Reading mutations in a minibinder against bacterial acylphosphatase

The starting design is a helical minibinder of 87 residues, and the prediction cannot settle how it sits on its target, a bacterial acylphosphatase. All structures and outcomes described here are computed, and none has been measured.

Target sequence: MNAGVKIVVTGVVTGVGFRWFVMRTAEKLGVTGKVRNRFNGSVEIEAEGKRNALEALVGEVRIGPRMASIRGVNVEWVPYEGKFKNFDVAF

Starting design: DDEDEELERESRLIIRYARKILRDRGEEAAEFPSAIPPLRRFEKLFRKFLRHRKRFSPEERERRAQELDRIDGQMRRVLEAERRRRR

Each design is made from the baseline, the best sequence so far, and compared with it. Residues belong to the binder unless marked as the target's.

What happens with L13Y/D24T/D69S? L13 and D24 lie in helix 1 and D69 in helix 3, none with reliable contacts.

Result: Computed binding goes down. The placement stays uncertain, so contacts cannot explain why.

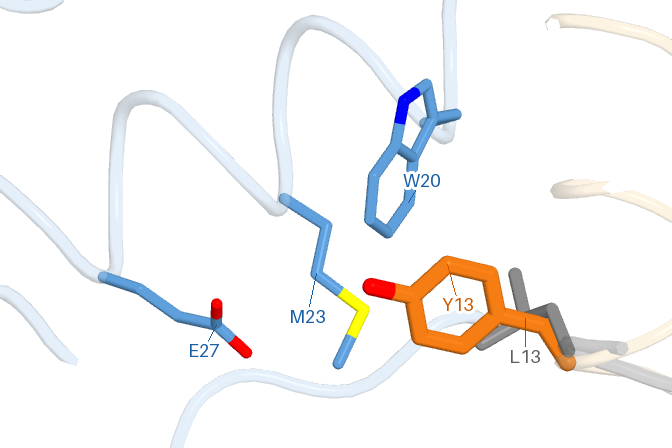
L13Y near target W20, M23 and E27 (blue), with the old side chain gray, the new one orange and the old binder overlaid on the new pose. These views use one predicted model apiece and draw its polar contacts as dashes; some don't hold up in repeat predictions, and the text doesn't count them.

How does Y17W/D69E fare? It enlarges an aromatic ring in helix 1 and lengthens an acid in helix 3, again without known partners.

Result: The pair is computed to be unfavorable. There is still no dependable pose to interpret, and the start remains the baseline.

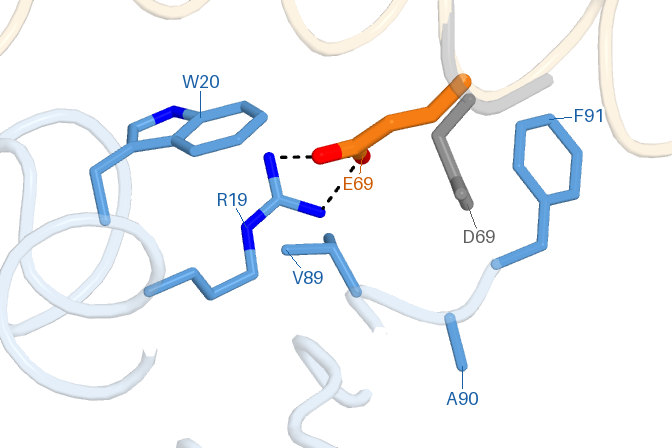
D69E near target R19, W20 and F91, with the old binder overlaid on the new pose.

What about G73D, which puts a short acid in place of a helix 3 glycine with no assigned contacts?

Result: Computed binding goes up, and G73D enters the baseline. A defined pose appears, with D73 hydrogen bonding to target T14 and N37 and resting against target T14 and G15. These bonds may anchor the binder, and replacing a flexible glycine may also steady the helix.

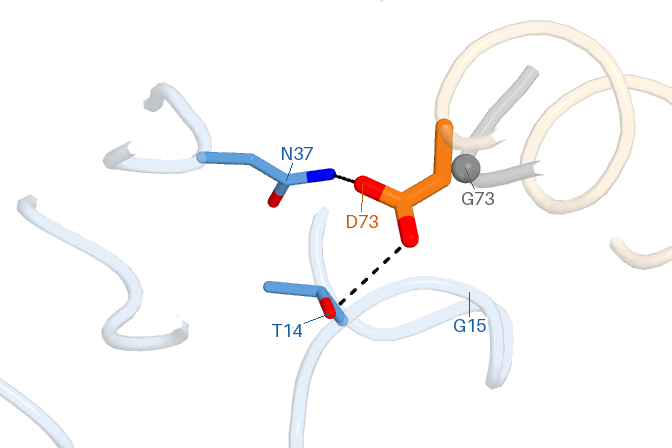
G73D with target T14, G15 and N37.

What follows from E10I/L13M/D72Y? In helix 1, E10 touches target W20, while L13 lies against target W20, M23, R24 and E27. In helix 3, D72 forms a salt bridge with target R19.

Result: Computed binding goes down sharply, and the pose becomes uncertain. Tyrosine cannot keep the salt bridge, although any of the three mutations could contribute.

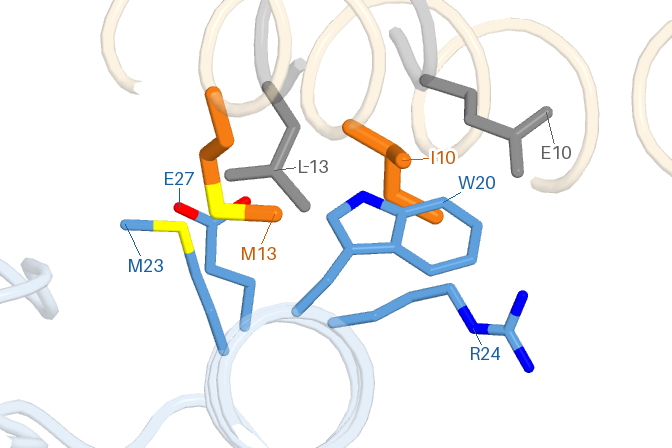
E10I/L13M with target W20, M23, R24 and E27.

How about L13D/D73P? It replaces both the leucine lying against the target helix and the aspartate bonded to target T14 and N37.

Result: This design is computed to be strongly unfavorable and has no reliable placement. A charge probably suits the leucine's partly nonpolar site poorly, while proline removes the hydrogen-bonding side chain and can distort a helix.

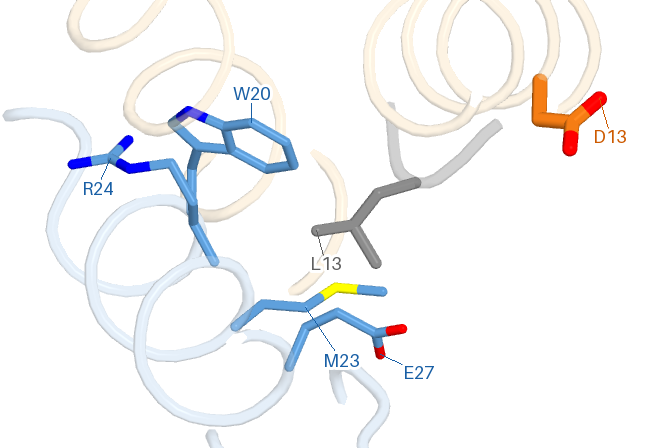
L13D overlaid on the earlier pose, with target W20, M23, R24 and E27.

What does K20A do? The lysine, in helix 1, leans on target V89.

Result: Computed binding is about unchanged, and the baseline keeps K20. Alanine only grazes target V89 and F91, suggesting that the lysine's contact adds little.

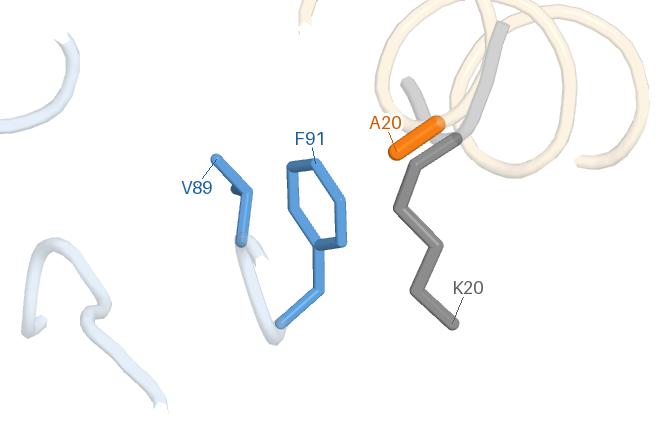
K20A with target V89 and F91.

And D69L? The aspartate sits against target G17, hydrogen bonds to its backbone and forms a salt bridge with target R19.

Result: The mutation is computed to be unfavorable, leaving the pose unresolved. Leucine is similar in shape but can neither accept a side-chain hydrogen bond nor pair with arginine, which likely explains the loss.

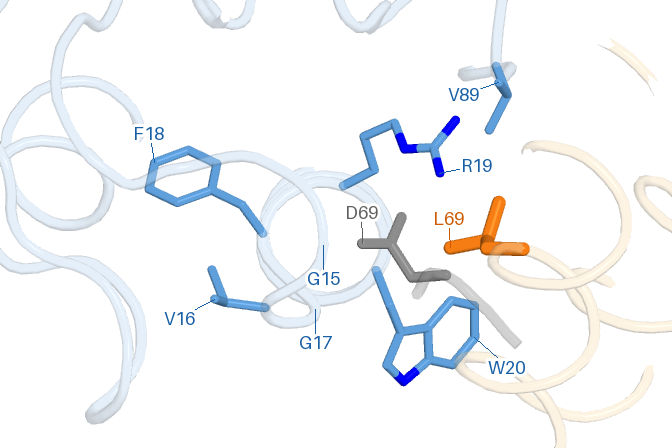
D69L with target G15, V16, G17 and R19.

What comes of Y17H/D69Y/D73Y? Y17 contacts target R19, W20, M23 and V89, and the two aspartates bond to the target loop spanning T14 to G17.

Result: Computed binding goes down steeply, with no trustworthy pose. Bulky rings may fit poorly where short acids meet the loop, but the histidine's share cannot be separated.

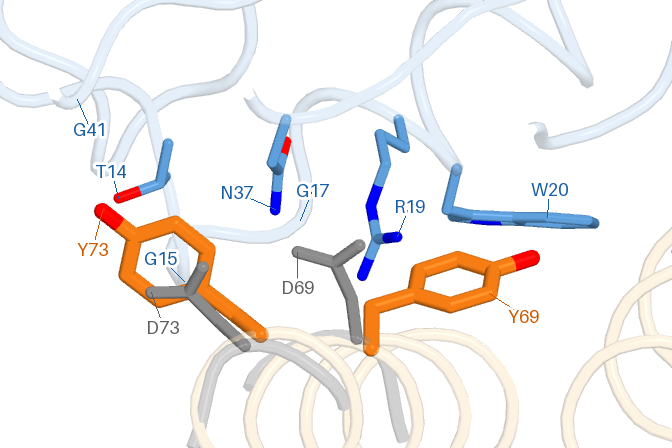
D69Y/D73Y overlaid on the earlier pose, with target T14, G17, R19 and N37.

What if E62Q/D72N turns two helix 3 acids into amides? E62 hydrogen bonds to target W20 and pairs with target R24, while D72 pairs with target R19.

Result: The change is computed to be highly unfavorable, and the placement becomes unclear. Since the side chains keep roughly their size, negative charge probably matters at one or both positions.

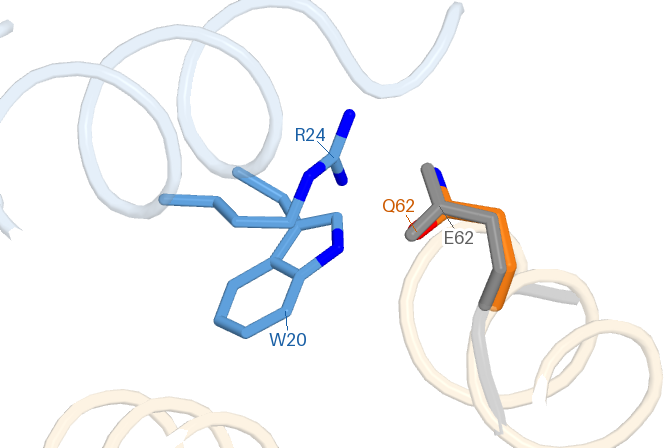
E62Q overlaid on the earlier pose, with target W20 and R24.

Where does R76Q lead? This helix 3 arginine only brushes target T14, N37, R38 and F39.

Result: R76Q is computed to be favorable and joins G73D in the baseline. Q76 hydrogen bonds to the backbone of target N37, although D73 loses its bond to target T14. The new bond may help, as may removing a positive charge near target R38.

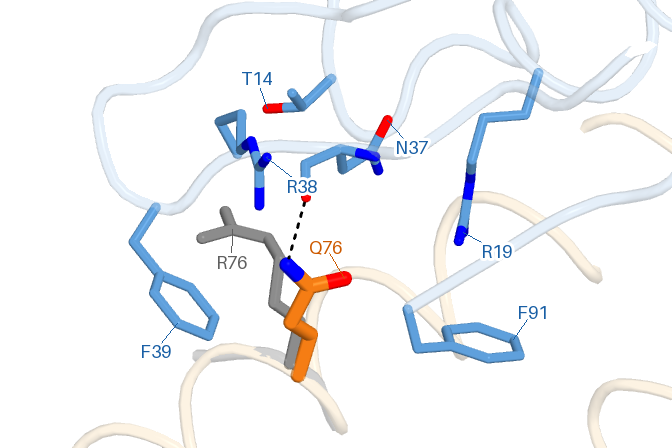
R76Q with target T14, N37, R38 and F39.

What is the effect of A65V/Q66T in helix 3? A65 touches target W20, and Q66 touches target G17.

Result: Computed binding goes up greatly, and both mutations are carried forward. V65 still meets target W20, and T66 meets target V16. D69 gains packing and a backbone hydrogen bond with target G15, while D73 loses its bond to target N37. The branched side chains may seat the helix more snugly, though neither can be credited alone.

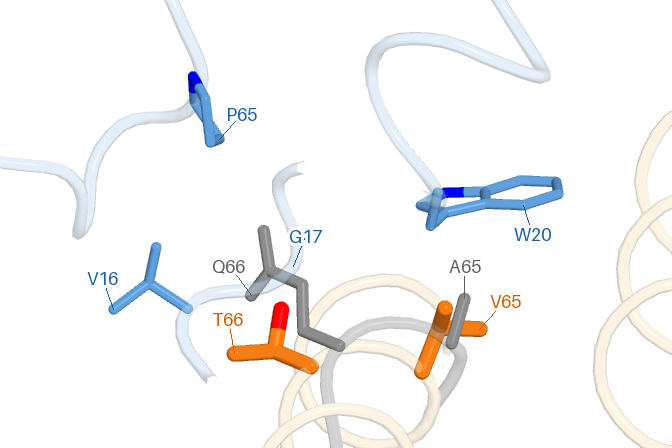
A65V/Q66T with target V16, G17 and W20.

How does the interface respond to E6L? E6, early in helix 1, makes only a glancing contact with target K28.

Result: Computed binding holds about level, so E6 stays. Leucine finds no lasting partner, and a new hydrogen bond from R77 to target T14 brings no evident benefit.

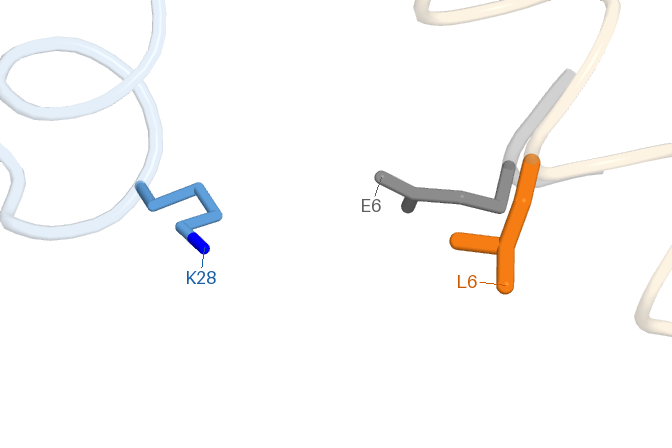
E6L with target K28.

What about I14L/Y17K/E80D? In helix 1, I14 touches target W20, and Y17 lies among target R19, W20, M23 and V89. In helix 3, E80 rests on target F39.

Result: Computed binding goes down by a wide margin. L14 keeps its contact, but D80 scarcely reaches target F39. K17 still touches target W20 and M23, bonds to the backbone of target F87 and pairs with target D88, while R16 loses its contacts with target M23 and F87. The new polar contacts may not repay the loss of the ring and of those neighboring contacts, though no single cause is isolated.

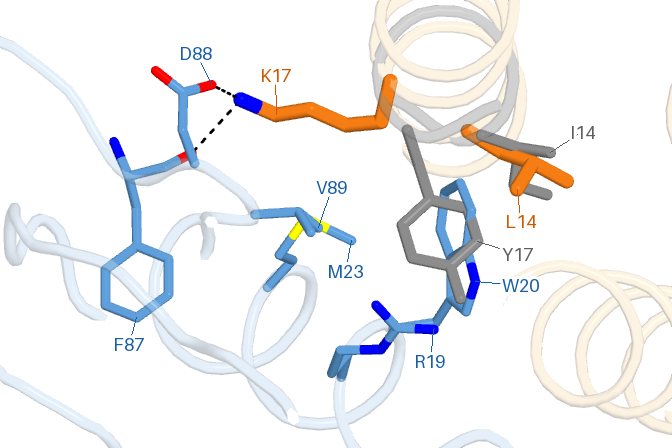
I14L/Y17K with target W20, M23, F87 and D88.

What happens with Y17F/K20A/E62D? Y17 has those same four partners, K20 touches target V89, and E62 forms a salt bridge with target R24.

Result: The combination is computed to be favorable and becomes the baseline. F17 keeps the tyrosine's partners, suggesting that the hydroxyl is dispensable, and A20 skims target F91. D62 retains the salt bridge and adds a hydrogen bond to target W20, while T66 gains contact with target G17. K20A alone made little difference earlier, so the gain probably involves F17, D62 or both.

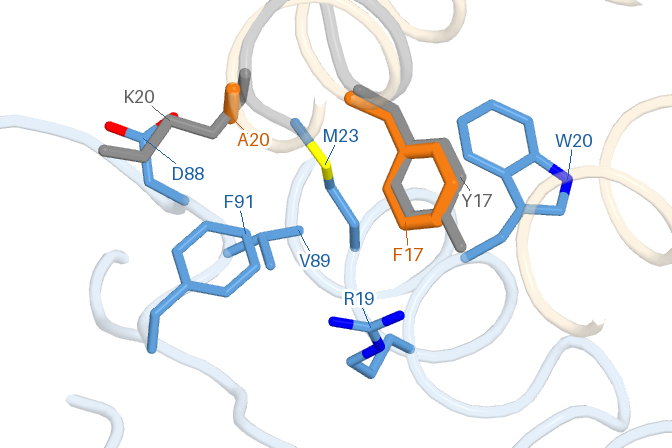
Y17F/K20A with target R19, W20, M23, V89 and F91.

How does R70I fare? The helix 3 arginine has only faint contact with target G15.

Result: Computed binding goes down, even though isoleucine packs against target G15. The contacts do not explain this outcome.

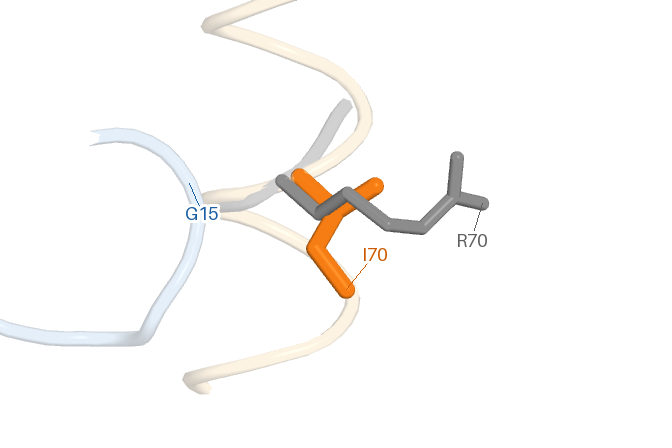
R70I with target G15.

What does L13S do, putting a small polar residue where leucine meets target W20, M23, R24 and E27?

Result: Serine is computed to be unfavorable. It touches target W20 and hydrogen bonds to target E27, but no longer reaches target M23 or R24. E10 gains a salt bridge with target R24, while D62 loses its bond to target W20. Leucine's broad packing seems worth more than the added polar contacts.

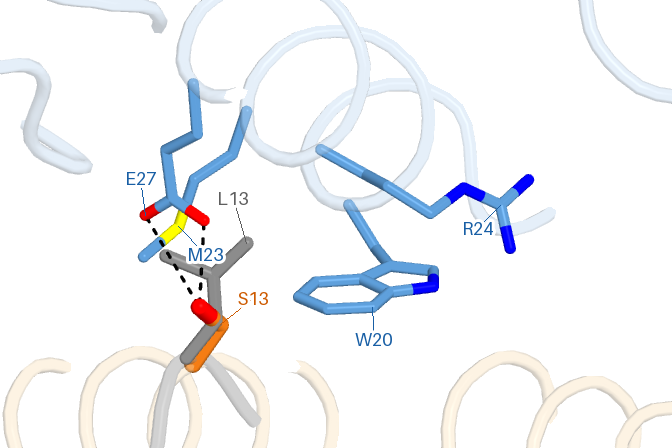
L13S with target W20, M23, R24 and E27.

What does E6L do on this baseline, where E6 has no persistent contact with the target?

Result: Computed binding hardly moves, and the mutation is not kept. Leucine also finds no partner, so the position appears peripheral, although R16 loses a salt bridge with target E27.

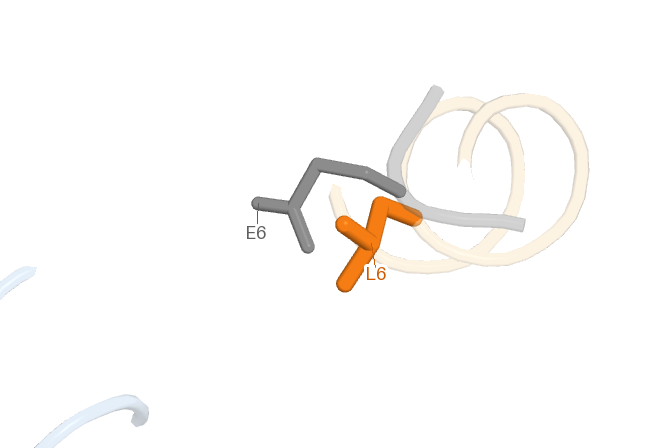
E6L, with no target residue near enough to draw.

The best design overall is Y17F/K20A/E62D/A65V/Q66T/G73D/R76Q. Its computed binding is far above that of the start, and its interface is predicted with confidence.

Final design: DDEDEELERESRLIIRFARAILRDRGEEAAEFPSAIPPLRRFEKLFRKFLRHRKRFSPEERDRRVTELDRIDDQMQRVLEAERRRRR

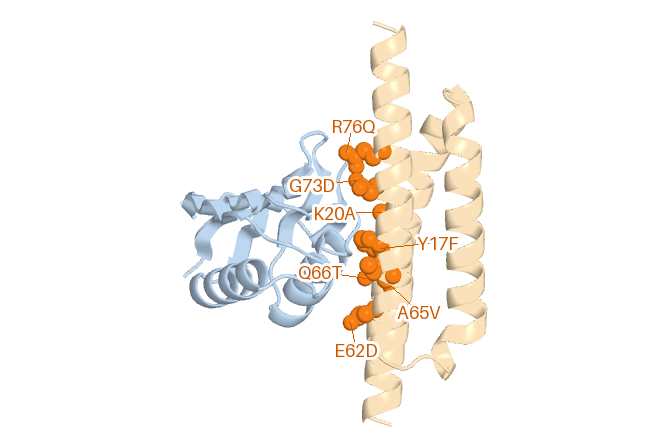
The final complex, with the target pale blue, the binder pale orange and side chains that differ from the start as orange spheres.

Along helix 1, the predictions favor substantial nonpolar side chains facing target W20 and M23: leucine at 13 and an aromatic ring at 17, with I14 alongside. Along helix 3, they favor acids, with D69 and D73 bonding to the target loop from T14 to G17, D69 and D72 pairing with target R19, and D62 with target R24. Compact branched residues at 65 and 66 are favored as a pair, as is a neutral glutamine at 76 that reaches the backbone of target N37.

The predictions argue against removing those acids' charges, putting a small polar residue at 13 or placing isoleucine at 70. Designs with lysine or histidine at 17, or proline at 73, also fare poorly, though always alongside other mutations. Positions 6 and 20 appear to tolerate the changes tried.